# Fitting a nanobody to an acidic surface on a DUF2750 protein

This site on the DUF2750 domain-containing protein is rich in aspartates, with arginines and a few hydrophobic side chains among them. Charged groups are comfortable in water, so a binder that covers them has to offer well-placed partners in return. All structures and outcomes here are computed predictions, and none has been measured.

Target sequence: MSQSGAEAAAFFRDVSQNSAVWLVRDDDGSPTHLSADGTRSLPFWSTSSRAQRAAKIWGHGLRIDSMALDTWCDHVLPDAARDGLVIGINWSGPRLVGWSFTPDEVVNRLAAARTVT

Starting nanobody: EVQLVESGGGVVQPGGSLRLSCAASGFLISINNLYWYRQAAGIERELIASIKASGRINYVKSVKGRFTISRDNSENTMYLQMNSLRAEDTGLYYCAKARFYSPGGERLSEKRSAYWGQGTLVTVSS

The two are predicted to dock like this:
Amino acid sequence: MSQSGAEAAAFFRDVSQNSAVWLVRDDDGSPTHLSADGTRSLPFWSTSSRAQRAAKIWGHGLRIDSMALDTWCDHVLPDAARDGLVIGINWSGPRLVGWSFTPDEVVNRLAAARTVT
Amino acid sequence: EVQLVESGGGVVQPGGSLRLSCAASGFLISINNLYWYRQAAGIERELIASIKASGRINYVKSVKGRFTISRDNSENTMYLQMNSLRAEDTGLYYCAKARFYSPGGERLSEKRSAYWGQGTLVTVSS
Repeated sequence: MSQSGAEAAAFFRDVSQNSAVWLVRDDDGSPTHLSADGTRSLPFWSTSSRAQRAAKIWGHGLRIDSMALDTWCDHVLPDAARDGLVIGINWSGPRLVGWSFTPDEVVNRLAAARTVT
Repeated sequence: EVQLVESGGGVVQPGGSLRLSCAASGFLISINNLYWYRQAAGIERELIASIKASGRINYVKSVKGRFTISRDNSENTMYLQMNSLRAEDTGLYYCAKARFYSPGGERLSEKRSAYWGQGTLVTVSS
């Protein structure tokens, strides 16, 4: 299993257990990444320590923040869908690499994680 | 559907007060950056006040001390209390929502990333 695959699996487990999602941001909002194919990703993290490492790597004076999982699902995922964004999941390493999923795929994976209890 | 509806505009004498409302639907105001703009005839739309998701508030110099931005997250509504109104405050007042995100610390153009209301007219005249 790739490092990115392990990090994505940890995301869905962690947010389901902790009922919280972490992000990095400044006063202007959370940063995105635009891929060469034109896909724009909005990344999130499952723990404060993951978000802190990402904020440090990304730089630009970003700080960490968090929100309740239900708030994220009910409001952030739909906003991202309306804007055509995909969701970056636990991106890590010196280049902040990782999987991205559509908001619908994220919802499906969260539903699957909940049924494992 | 994202919608912003301004209300509370009207005609008032110099020195008077008005309270504007911006009712939001289709998104949570508590996690979005929100703005008040105004536009006088023949002039570009001007930012006058902002409230960030963090709660940080900023005003432009011409309204600081006279205008107060606030929000009621339970009603999903932003407000602008305007006191000590002057003739130069006359204009069409808009609320706006910025996108939740910006790329790599860089801000995308707010024209491409903002939602706007239709505006409410404020006229300050004797």

Numbering runs sequentially along each chain, without an antibody scheme. Initially, binder R56, R99 and R107 form salt bridges with target D27, D83 and D28, respectively, while binder F100 rests against target L42, F44 and M67. Each design is built on and compared with the best so far, which I call the reference.

## I31Y + Y101L + P103R

Our model suggests that I31Y + Y101L + P103R hinders recognition of the target. In the reference, Y101 in CDR3 lies against target T32, D83 and L85 and hydrogen-bonds to D83, while binder I31 and P103 only graze the surface. Leucine cannot make that bond, but the variant has no reliable pose and the three effects cannot be separated. The reference stays.

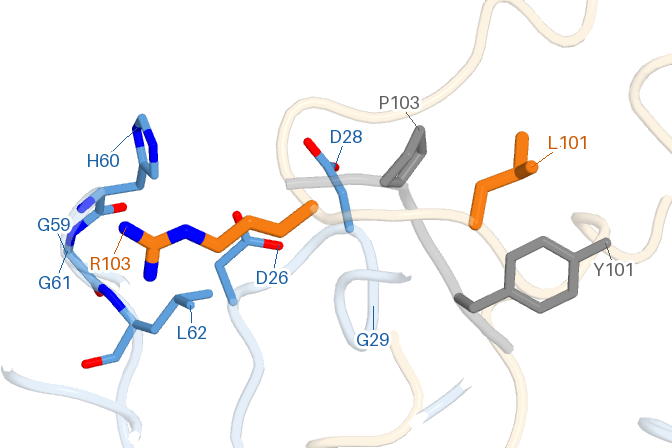
Y101L and P103R overlaid on the earlier pose near target D26, D28 and H60, with old side chains gray, new ones orange and target residues blue. The close-ups each come from a single predicted structure, whose polar contacts are dashed; a bond that most other predictions lack is treated as absent in the text.

## G105R

Here's my read on G105R: a predicted loss in affinity. This CDR3 glycine has no lasting target contact, and the variant cannot be placed with confidence, so contacts do not explain the result. The loop may need glycine's flexibility or small size. G105 stays.

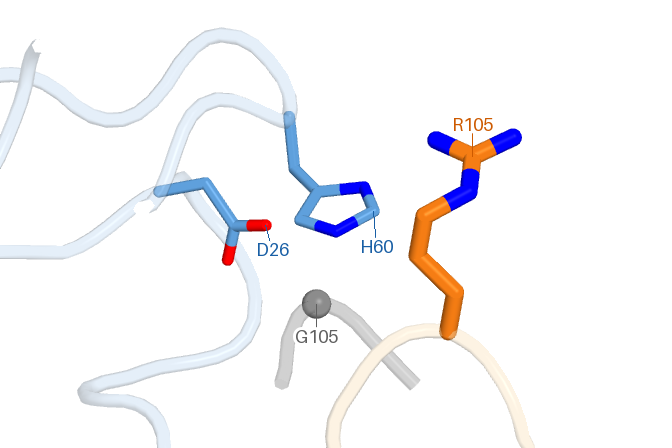
G105R overlaid on the earlier pose near target D26 and H60.

## N33G

The expected effect of N33G is that binding gets weaker. N33 in CDR1 hydrogen-bonds to the backbone of target D27. Glycine removes the side-chain amide and may loosen the loop, and no dependable pose emerges. The asparagine is retained.

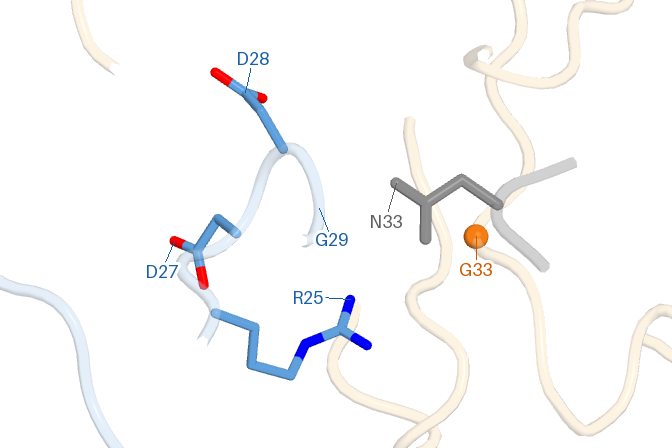
N33G beside target R25, D27, D28 and G29.

## Y101D

Y101D is predicted to make a much better binder. Tyrosine's packing and its hydrogen bond to target D83 give way to an aspartate that only brushes target R40, D83 and L85.

The pose also shifts. Framework V2 meets target R82, binder S54 bonds to the backbone of target D27, and binder N33 switches from that backbone to D28's. Binder F100 loses its contacts with target S30 and F44. I suspect the gain comes from this rearrangement, since the aspartate itself touches so little. This becomes the reference.

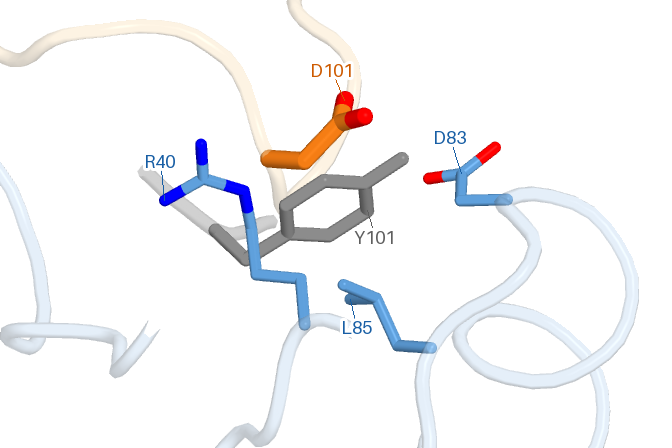
Y101D near target R40, D83 and L85, with the old binder overlaid on the new pose.

## A53S + F100A + P103G

Our model suggests that A53S + F100A + P103G enhances recognition. In CDR2, serine's hydroxyl turns a marginal contact with target R25 into a hydrogen bond. In CDR3, alanine gives up phenylalanine's packing against target V76 and L85 but keeps the D79 contact and the backbone bond to D83. G103 skims target D28 through S30, where proline had no stable contact.

Binder D101 now forms a salt bridge with target R40, although binder K52 stops packing against target D27. A slimmer, more flexible loop may let the charges meet, but no single mutation can take the credit. All three carry forward.

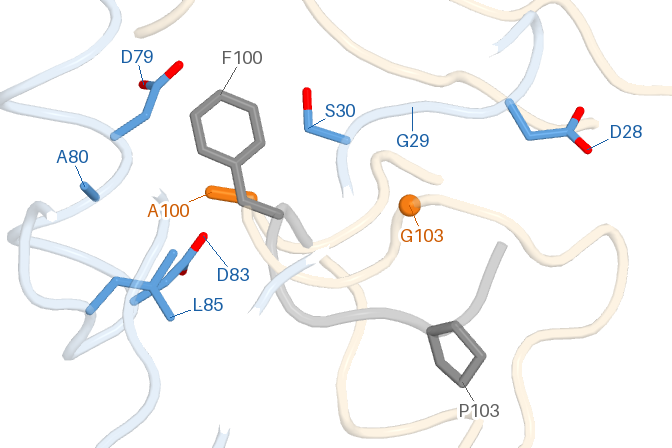
F100A and P103G with target D28, S30, D79 and D83.

## N33L + S54D

My read on N33L + S54D is a large predicted loss in affinity. Binder N33 and S54 hydrogen-bond to the target backbone at D28 and D27, respectively. Neither new side chain normally donates a hydrogen bond, and aspartate brings negative charge to an acidic loop. Either could matter, though there is no trustworthy pose to check. The pair is dropped.

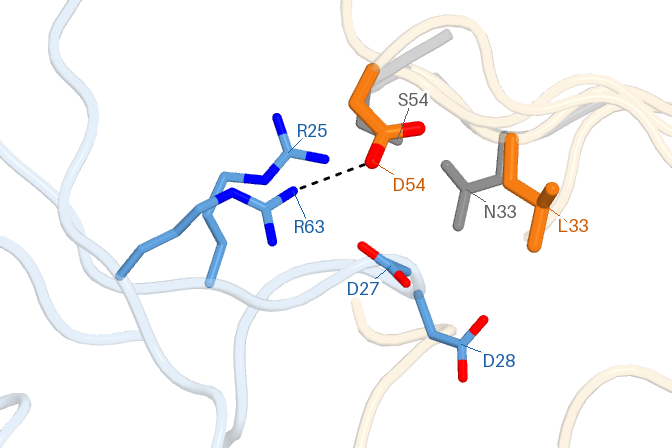
N33L and S54D near target R25, D27, D28 and R63.

## K97R + R99S

The predicted effect of K97R + R99S is much weaker binding. In CDR3, K97 only grazes target D83, whereas R99 lies against it and bonds to its backbone. Serine probably lacks that reach, but with paired mutations and no credible pose, the blame is uncertain. Neither is kept.

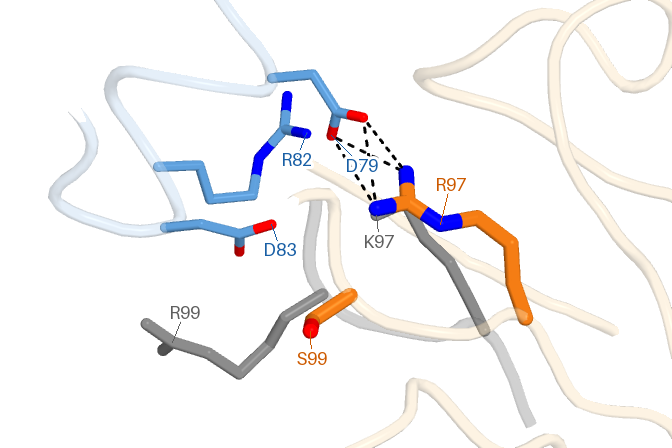
K97R and R99S near target D79, R82 and D83.

## G26Q + R112E

I'd mark G26Q + R112E as a predicted better binder. Position 26 in CDR1 makes a backbone hydrogen bond to target R82 both before and after, and position 112 in CDR3 has no persistent contact in either form. The contacts therefore leave the gain unexplained. Both mutations join the reference.

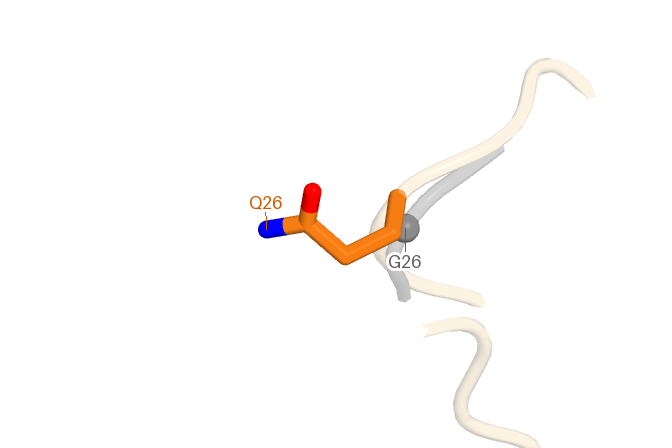
G26Q, with no target residue close enough to draw.

## S54Y

Our model suggests that S54Y severely hinders recognition. Serine sits against target D27 and bonds to its backbone, while tyrosine leans on target R25 and G29 instead. Binder S53 also loses its bond to R25, and binder Y115 its packing against target D83. The ring seems too bulky for this close polar fit, and S54 stays.

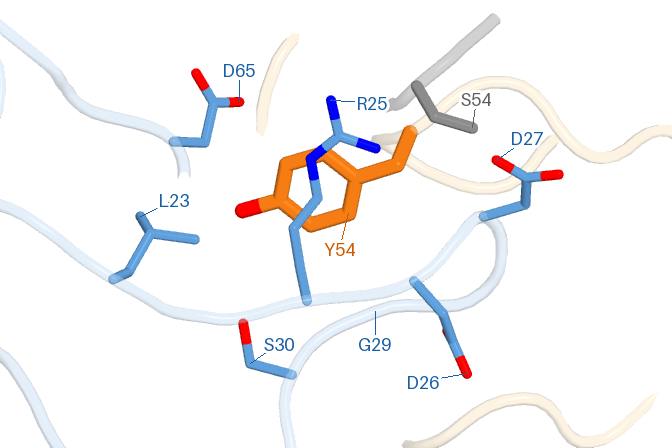
S54Y among target L23, R25, D27 and G29.

## Y115Q

Here's my read on Y115Q: it is predicted to lower affinity. Y115, at the end of CDR3, covers target R82 and D83 and hydrogen-bonds to D83. Glutamine holds no steady contact, which suggests that polarity is not enough without the ring's reach and flat surface. The tyrosine remains.

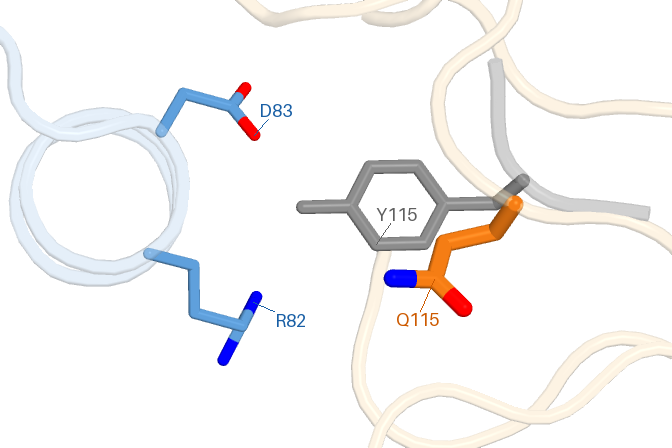
Y115Q beside target R82 and D83.

## S53V + D101P

The modelled effect of S53V + D101P is that binding gets far weaker. Valine still touches target R25 but lacks serine's hydrogen bond. Proline gives up the salt bridge with target R40 and the packing against L85 for glancing contacts.

Binder K52 and A100 gain some packing, S54 trades its bond with the target D27 backbone for another to that residue, and Y115 loses its packing. Removing polar partners from both arginines plausibly outweighs the gains. The reference stands.

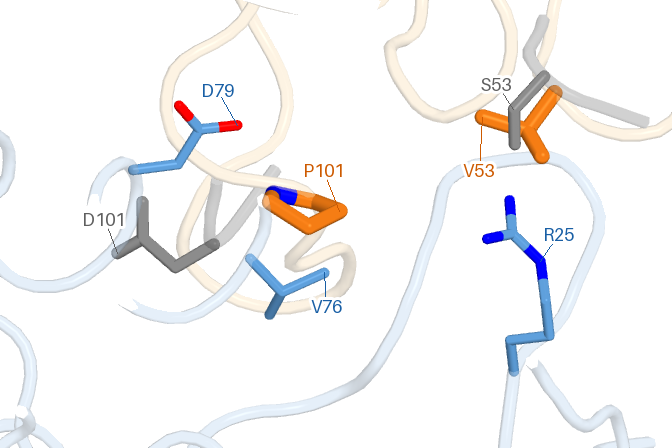
S53V and D101P near target R25, V76 and D79, with the old binder overlaid on the new pose.

## N32H + A100Y + G103H

N32H + A100Y + G103H is expected to make a much worse binder. Both histidines replace faint contacts with packing and hydrogen bonds, H32 in CDR1 to target D79 and H103 to target D26. However, Y100 rests on target L85 without alanine's contacts to D79 and D83, and binder D101 loses target R40 and L85. Added bulk may crowd the aspartate out of place. None is kept.

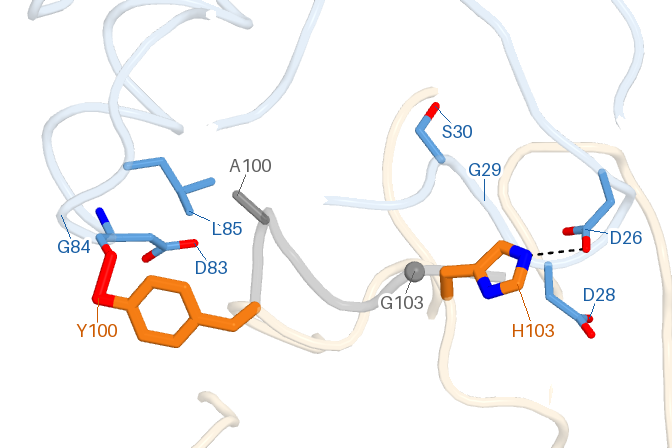
A100Y and G103H near target D26, S30, D83 and L85, with the old binder overlaid on the new pose.

## D101Y

Our model suggests that D101Y hinders recognition. The restored tyrosine lies against target T32, R40 and L85 but cannot form the salt bridge. Binder S102 gains a bond to the target backbone at D28, while R99 loses its own at D83. This single reversion supports a preference for aspartate, plausibly through both charge and loop placement. D101 stays.

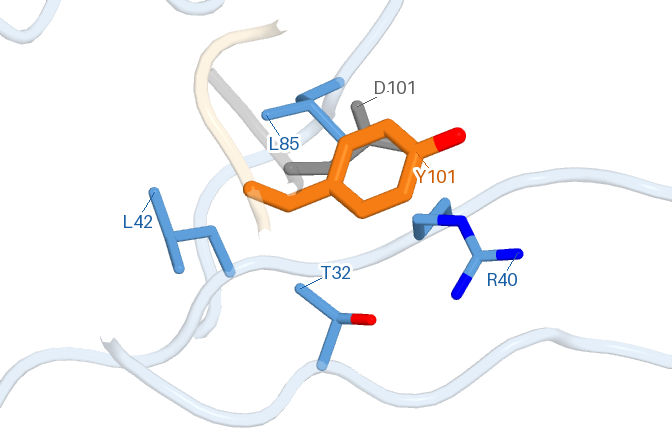
D101Y with target T32, R40, L42 and L85.

## A100F + D101Y + G103R

My read on A100F + D101Y + G103R is a steep predicted drop in affinity. The pose shifts and several starting contacts return: binder F100 meets target F44 and S30, Y101 bonds to target D83, and R99 forms a salt bridge there.

Meanwhile, binder V2 and Q26 let go of target R82. Target R40 loses its aspartate partner and faces binder R103, which offers a backbone bond but also a like charge. Those costs may exceed the value of the aromatic packing. The reference is unchanged.

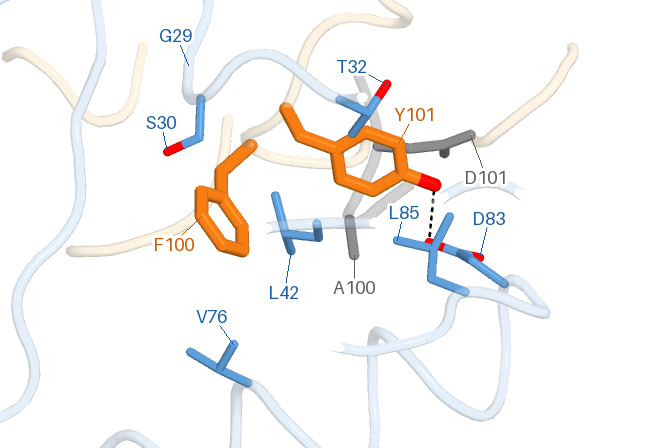
A100F and D101Y near target S30, V76, D83 and L85, with the old binder overlaid on the new pose.

## S54F + S102P

The expected effect of S54F + S102P is much weaker binding. Phenylalanine swaps serine's bond to the target D27 backbone for packing against L23, R25 and G29, and proline loses a light touch on target D28. Binder S53 again loses its bond to R25, and D101 no longer packs against target R40 and L85. The resemblance to S54Y implicates bulk, though a stiffer CDR3 may contribute. Neither carries forward.

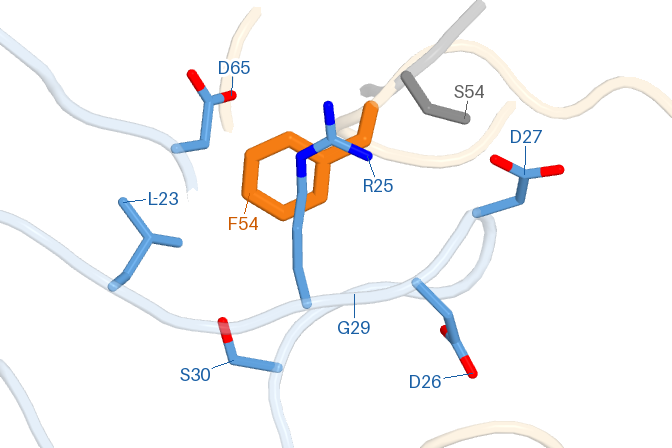
S54F among target L23, R25, D27 and G29.

## What this target wants

The best design carries G26Q + A53S + F100A + Y101D + P103G + R112E. It is predicted to bind far better than the start, with a confidently modelled interface.

Final nanobody: EVQLVESGGGVVQPGGSLRLSCAASQFLISINNLYWYRQAAGIERELIASIKSSGRINYVKSVKGRFTISRDNSENTMYLQMNSLRAEDTGLYYCAKARADSGGGERLSEKESAYWGQGTLVTVSS

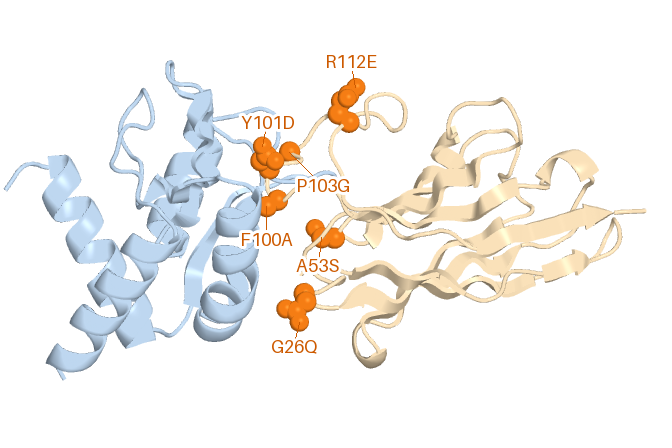
The final complex, with the target pale blue, the binder pale orange and side chains that differ from the start as orange spheres.

Along target R25 to D28, the predictions favor compact hydrogen-bonding side chains at binder N33, S53 and S54, with K52 and R56 supplying positive charge. Around target D79 to D83, they favor a long arginine at binder 99, a small alanine at 100 and tyrosine at 115, supported by V2 and the backbone of 26. Binder 101 does best as an aspartate facing target R40.

The predictions disfavor aromatic rings at binder 54, stripping the amide from 33, and combinations that add bulk at 100 and 103. Despite the acidic surface, no design with an added arginine is predicted to improve binding, so match each charge to its local partner.